Reshaping a minibinder against a Pseudomonas acylphosphatase

The target is an acylphosphatase from Pseudomonas: MSRFTMHACVRGRVQGVGFRHATVQQASKLGIVGWVRNLPDGSVECLITGPQQAIDDMTDWLRTGPERAGVDSLELIARELQEFDRFEQR

The starting design is a 93-residue minibinder: MSKKINELYNKVWRLWILLQLYRPDLKGIHSKFSNDILALRSEFRKSKNPEKKIKILKKMIKYIKKALKLMDKESEEFKKAIEKKLKKIEKEL

Predicted structure:
Amino acid sequence: MSRFTMHACVRGRVQGVGFRHATVQQASKLGIVGWVRNLPDGSVECLITGPQQAIDDMTDWLRTGPERAGVDSLELIARELQEFDRFEQR
Amino acid sequence: MSKKINELYNKVWRLWILLQLYRPDLKGIHSKFSNDILALRSEFRKSKNPEKKIKILKKMIKYIKKALKLMDKESEEFKKAIEKKLKKIEKEL
């Protein structure tokens, strides 16, 4: 099964609302590997790797995030395949 | 019919991914259409109506074609290859 890597940038009220923790939980549930981190400009950045169905489910979730988040936009760009042992909060 | 439509969706989506991987330096083009294509993908995955799903796929193909038009002269072989694949998909819709 083919695996893909996507870079995601999430903007809106996405820091200080449990976004990174929720992202780790969702990625674990879907079998996604990679990482998530806060950026100084207030956005949340992540790199996600997995099969296409898992990536589709993960990126649909990122458009909304956890209940307390207010996602204004999601930028999603393909990257060269990168593998990780797990999904980490950074 | 539903299985066939999902197969065509996977092909269209993977062509969009290939375009991004081929020319990652064209970030302005990818960014311009990314939100629209993501919204269409979300509508496709939520819809249960085969006719609506086909309309959504046709819109996604239109966006890919617009992105191809913005590619430079050096990308002509890649553009032709993608256009050929899109024509095959359109014949099956």
């Amino acid at each position: 099964m083919s695996r893909f890597t996507m870079h995601a940038c999430v903007r809106g009220r996405v820091q200080g609302v449990g976004f990174r923790h929720a992202t780790v939980q969702q990625a674990s549930k879907l079998g996604i590997v990679g990482w998530v981190r806060n950026l100084p400009d207030g956005s949340v950045e992540c790199l996600i790797t997995g099969p296409q169905q898992a990536i589709d489910d993960m990126t649909d979730w990122l458009r909304t995030g956890p209940e307390r988040a207010g996602v204004d936009s999601l930028e999603l760009i393909a990257r060269e395949l990168q593998e990780f042992d797990r999904f980490e909060q950074r | 019919m539903s299985k066939k439509i999902n197969e065509l969706y996977n092909k269209v989506w993977r062509l969009w991914i290939l375009l991004q991987l081929y020319r990652p330096d064209l970030k302005g083009i990818h960014s311009k259409f990314s939100n629209d294509i993501l919204a269409l993908r979300s509508e496709f995955r939520k819809s249960k109506n085969p006719e609506k799903k086909i309309k959504i796929l046709k819109k996604m193909i239109k966006y890919i074609k617009k992105a191809l038009k913005l590619m430079d002269k050096e990308s002509e072989e890649f553009k032709k290859a993608i256009e050929k694949k899109l024509k095959k998909i359109e014949k099956e819709l």

The site on the target combines a helix, which presents Q52, I55, T59, R63 and the acidic D56, D57 and D60, with strands carrying F4, M6 and L74 through A78, followed by a loop at R79 and E80. The binder meets it mainly with two helices. All structures and outcomes here are computed, and none has been measured in the lab. Mutations are always in the binder, and each design is compared with the working design, the best so far.

The first design combines L38F, A39L and R45L in helix 2. L38 rests on target L74 and L76, A39 grazes target R63, and R45 forms salt bridges with target D56, D57 and D60. The result is a large predicted loss, with no reliable binding pose. Removing a positive charge from an acidic patch is a plausible cause, though the bulkier phenylalanine could contribute.

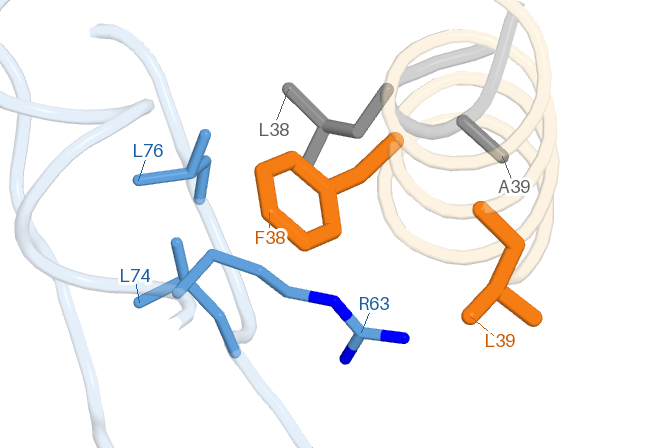
L38F and A39L near target R63, L74 and L76, with old side chains gray, new ones orange and target residues blue. In every panel, a dashed line is a polar contact in that particular model; only those that persist from model to model count as bonds in the text.

Next come L21W, S31H and again R45L. L21 lies against target A78 and R79, and S31 brushes target E75. Predicted affinity is much lower, and the binder has no clear placement. The shared mutation casts suspicion on R45L, but tryptophan may also be too big for position 21.

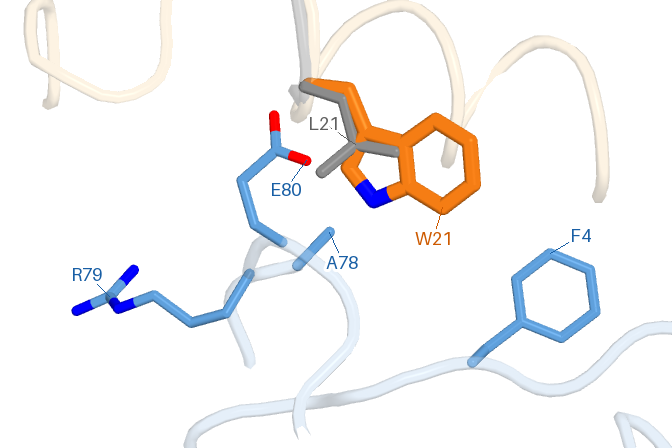
L21W, laid onto the earlier design's pose, with target F4, A78, R79 and E80.

Q20K and N35Y follow. Q20 sits against target I77 and A78 and hydrogen bonds to the A78 backbone, while N35 just reaches target L74. The pair is predicted to be strongly deleterious, leaving the pose uncertain. A glutamine amide can both donate and accept hydrogen bonds at a strand edge, and lysine, which only donates, may be a poor substitute.

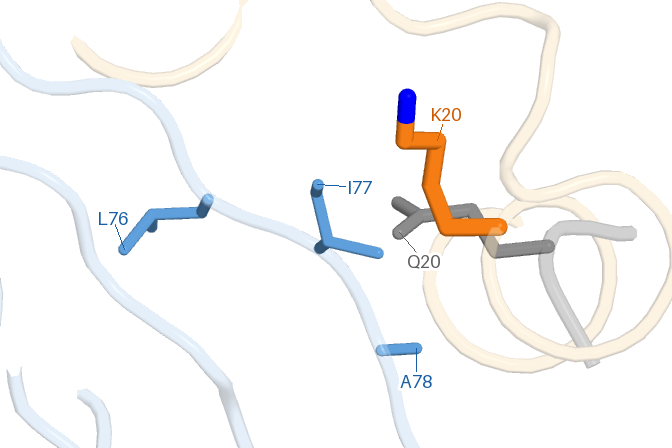
Q20K beside target L76, I77 and A78.

R14S and A39W change two residues on the fringe: R14 lightly contacts target F4 and Q52, and A39 is near target R63. This is a predicted loss. With no dependable pose, and such faint contacts beforehand, the cause is unclear.

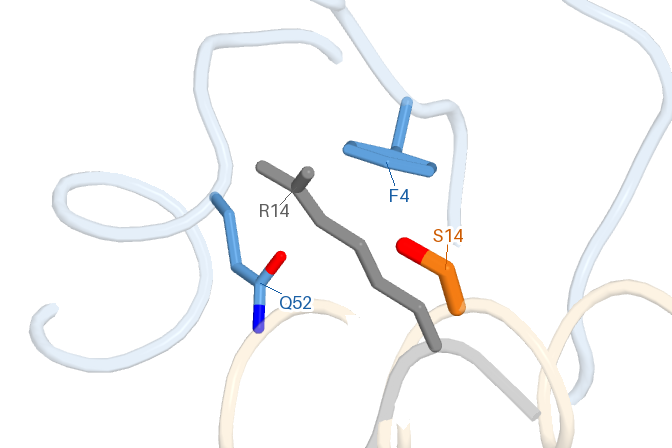
R14S with target F4 and Q52.

Another design brings together R14P, I17V and S42K. Besides R14, it alters I17, which leans on target F4, and S42, which skims target D60 and R63. Predicted affinity falls sharply, and no convincing complex emerges. Proline is the natural suspect, since it lacks the backbone NH that helix 1 needs for its own hydrogen bonding.

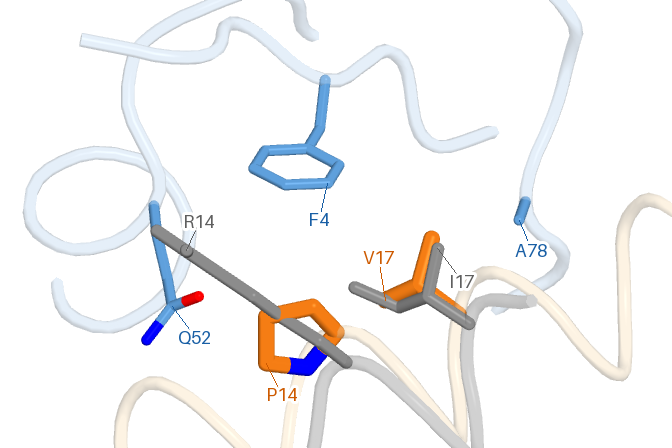
I17V and R14P with target F4, Q52 and A78.

L21E and K27F act around the end of helix 1. L21 covers target A78 and R79, and K27 contacts target I77 while sitting near the like charge of target R79. A large predicted loss follows, without a trustworthy pose. Any relief of repulsion is evidently not enough, perhaps because glutamate cannot replace the nonpolar contact of leucine.

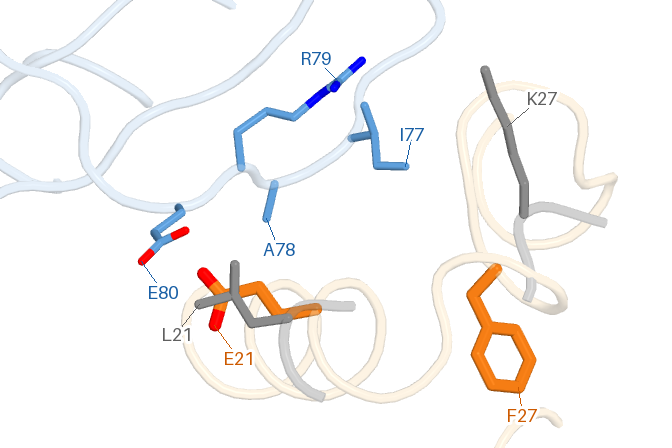
L21E and K27F with target I77, A78, R79 and E80.

Then come S31K and R41N. S31 is just within reach of target E75, whereas R41 forms salt bridges with target D56 and D60 and a hydrogen bond with target T59. The combination is predicted to be strongly beneficial and becomes the working design. K31 pairs with target E75, and N41 hydrogen bonds to target D56. Binder W13 gains contact with target F4 and I55, and binder N10 settles against target Q52, although K27 leaves target I77. The new charge pair may help, or the shorter residue at 41 may let helix 1 seat better; the two cannot be separated.

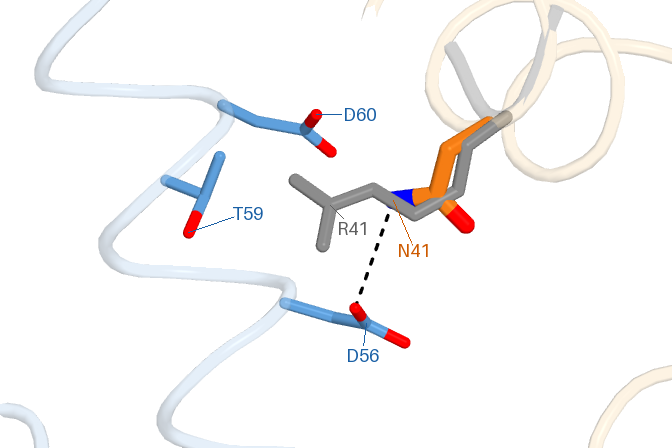
R41N with target D56, T59 and D60.

On this background, the next mutations are I17V and N35Q. I17 now touches target M6 and A78, and N35 still only brushes target L74. Predicted affinity is higher, so both are kept. V17 contacts target F4 and A78, binder W13 extends its contacts to target M6, and Q35 hydrogen bonds to the target L74 backbone. Valine may make room for the tryptophan, while the longer glutamine can reach the strand. The gain also suggests that I17V was not the trouble in its earlier pairing with proline.

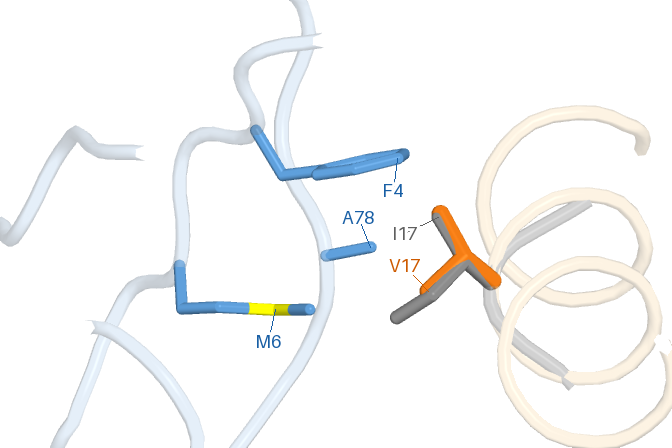
I17V with target F4, M6 and A78.

L21I and L38M replace two leucines, one against target A78 and R79, the other against target L76. The design is predicted to be deleterious. I21 trades target A78 for E80, and M38 keeps target L76 while adding a backbone hydrogen bond with target R63. Both remain hydrophobic, so the loss probably reflects shape.

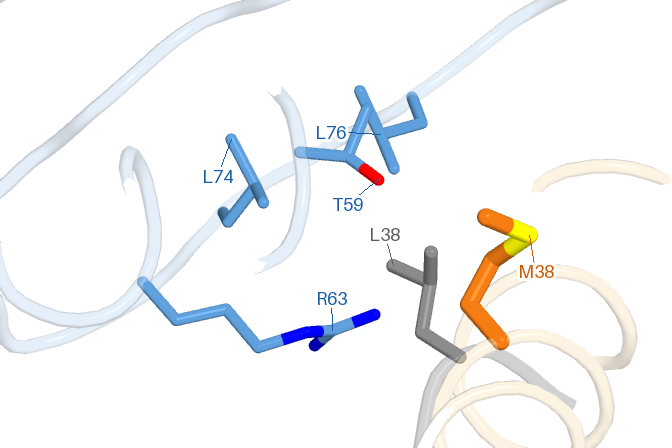
L38M with target T59, R63, L74 and L76.

K31R, S42I and R45N are tried together. K31 pairs with target E75, S42 grazes target D60, and R45 bridges target D56, D57 and D60. Predicted affinity drops steeply, and the pose is unresolved. Arginine preserves the charge at 31, so the neutral residue at 45 is a likelier cause, with the bulk of I42 another possibility.

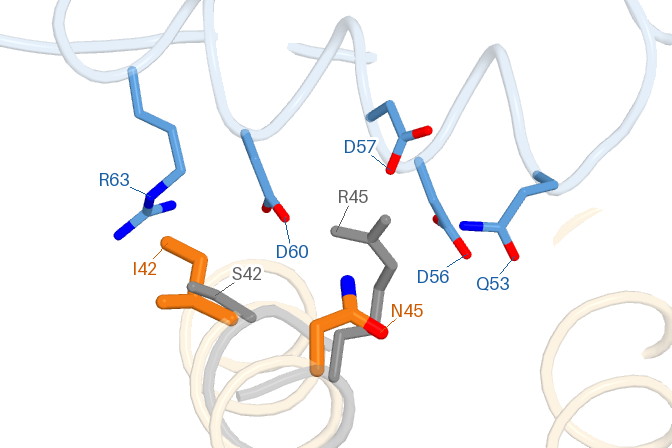
R45N and S42I, laid onto the earlier design's pose, with target Q53, D56, D57, D60 and R63.

L21V and L38T return to the leucines that cover target A78, R79 and L76. The outcome is a predicted loss. V21 retains only target A78, and T38 makes just glancing contacts with target T59, R63, L74 and L76. These shorter, beta-branched side chains seem to lack the reach of leucine, and they are also less at home in a helix.

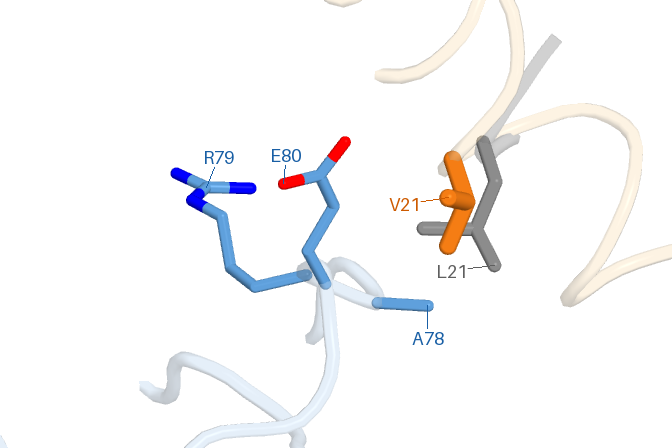
L21V with target A78, R79 and E80.

R14Y and L21F introduce aromatic rings. In the working design, R14 lies along target F4 and hydrogen bonds to target Q52, and L21 meets target A78 and R79. The pair is predicted to be highly deleterious, and the model cannot place the binder with confidence. Rigid rings may fit poorly where more flexible side chains sat, though either mutation could be responsible.

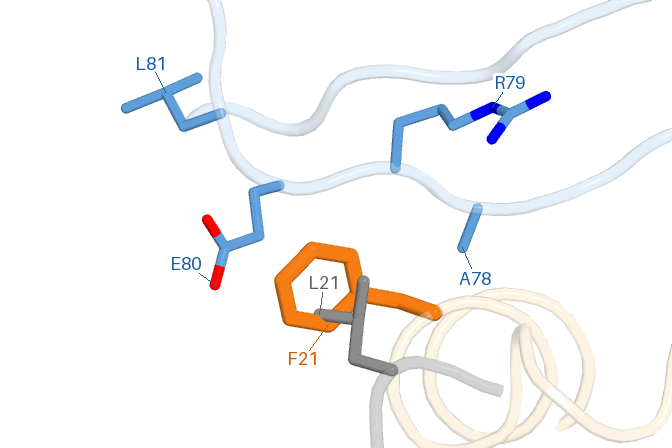
L21F with target A78, R79, E80 and L81.

Y9R and R14E change the polar contacts of helix 1, where Y9 hydrogen bonds to target D56 and R14 engages target F4 and Q52. Predicted affinity is far lower. R9 forms a salt bridge with target D56, and binder N41 regains a hydrogen bond to it. However, E14 keeps only target F4, and binder W13 loses its contacts with target F4, I55 and D56. Disturbed packing around the tryptophan may outweigh the new charge pair.

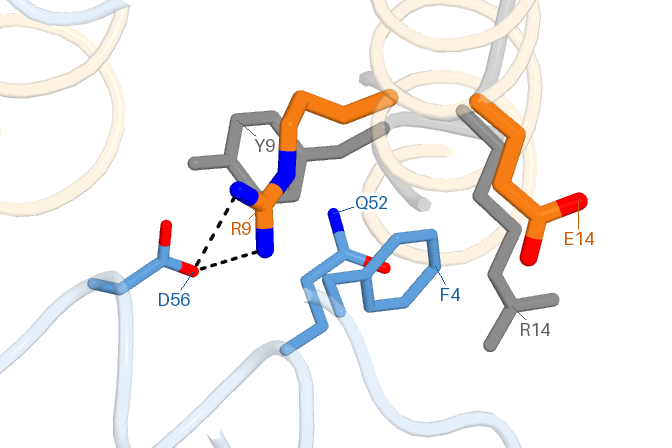
R14E and Y9R with target F4, Q52 and D56.

Q20W, L38D and R45N affect the hydrogen bond to the target A78 backbone, the contact with target L76, and the salt bridges to the target aspartates, respectively. This gives a large predicted loss and no credible pose. Each is a plausible liability: a bulky ring at the strand edge, a charge against a hydrophobic residue, and a neutral group facing an acidic patch.

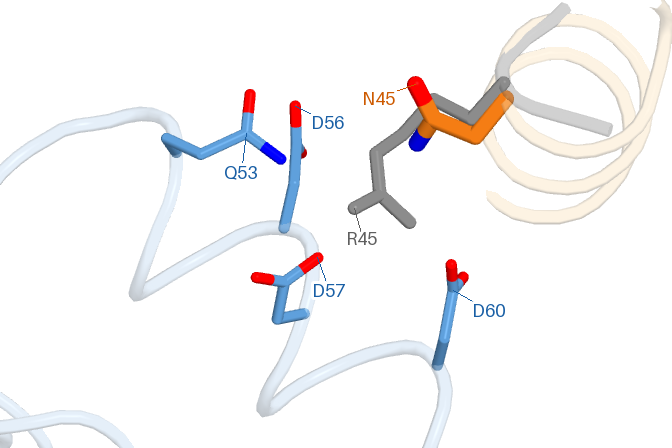
R45N, laid onto the earlier design's pose, with target Q53, D56, D57 and D60.

Y9R appears again, now with S34R and A39D. Y9 hydrogen bonds to target D56, while S34 and A39 make marginal contact with target L76 and R63, respectively. The result is a predicted gain, and this becomes the working design. R9 pairs with target D56, D39 pairs with target R63, and R34 lies against target I77. Binder S42 also meets target R63, and binder N10 adds a backbone hydrogen bond with target Q52. Lost are the W13 hydrogen bond to target D56 and the K31 salt bridge to target E75. Better charge matching along the target helix is a reasonable explanation, and the result points to R14E as the likelier problem in the earlier Y9R design.

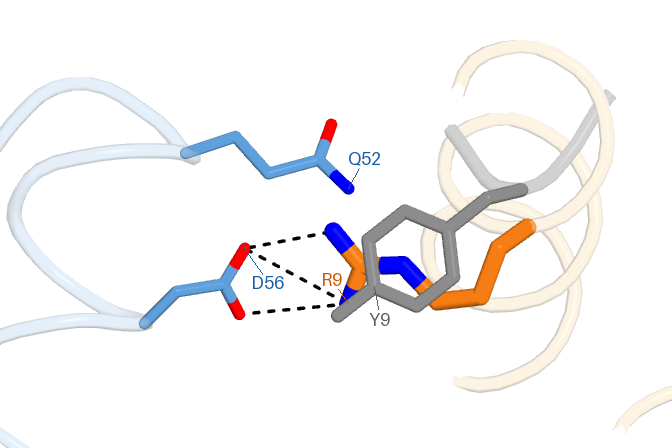
Y9R with target Q52 and D56.

Q35D and N41V alter residues that by now only skim target L74 and D56, respectively. The predicted loss is large, with no well-defined pose. Such light contacts do not explain it, although aspartate and valine both suit a helix poorly.

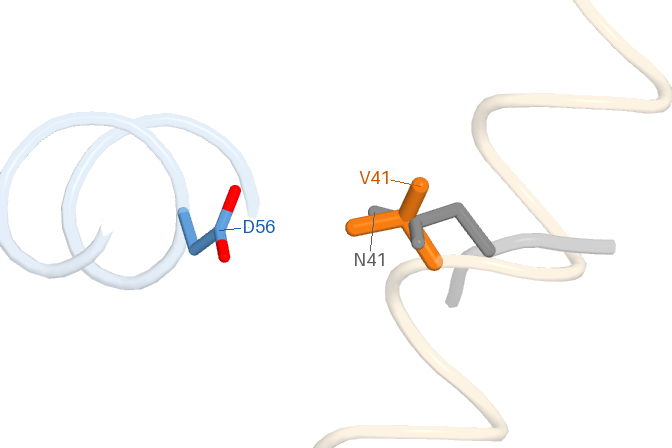
N41V beside target D56.

The best design overall is therefore the one that added Y9R, S34R and A39D to S31K, R41N, I17V and N35Q. Its interface is modelled with confidence, and its predicted affinity is much higher than at the start.

Its sequence is: MSKKINELRNKVWRLWVLLQLYRPDLKGIHKKFRQDILDLNSEFRKSKNPEKKIKILKKMIKYIKKALKLMDKESEEFKKAIEKKLKKIEKEL

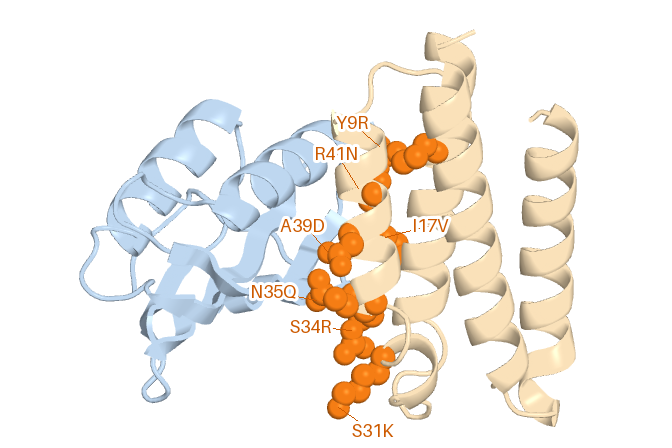
The final complex, with the target pale blue, the binder pale orange and side chains that differ from the start as orange spheres.

The predictions favor a hydrophobic center, with binder W13 against target F4, M6, Q52 and I55, and a compact V17 beside it on target F4 and A78. They favor leucine at binder positions 21 and 38, covering target A78 and R79 and target L74 and L76. Around this center, binder N10 and R14 hydrogen bond with target Q52, binder Q20 holds the target A78 backbone, and binder H30 and R34 rest on target I77. Along the target helix they favor complementary charges: binder R9 for target D56, binder R45 for target D56, D57 and D60, and binder D39 for target R63. More salt bridges are not always better, since the largest predicted gain includes replacing binder R41 with asparagine.

The predictions argue against neutral residues at binder position 45, proline within helix 1, replacing R14 or Q20, and larger, charged or beta-branched substitutes for the two leucines. Because every mutation came with others, these preferences are inferred from combinations.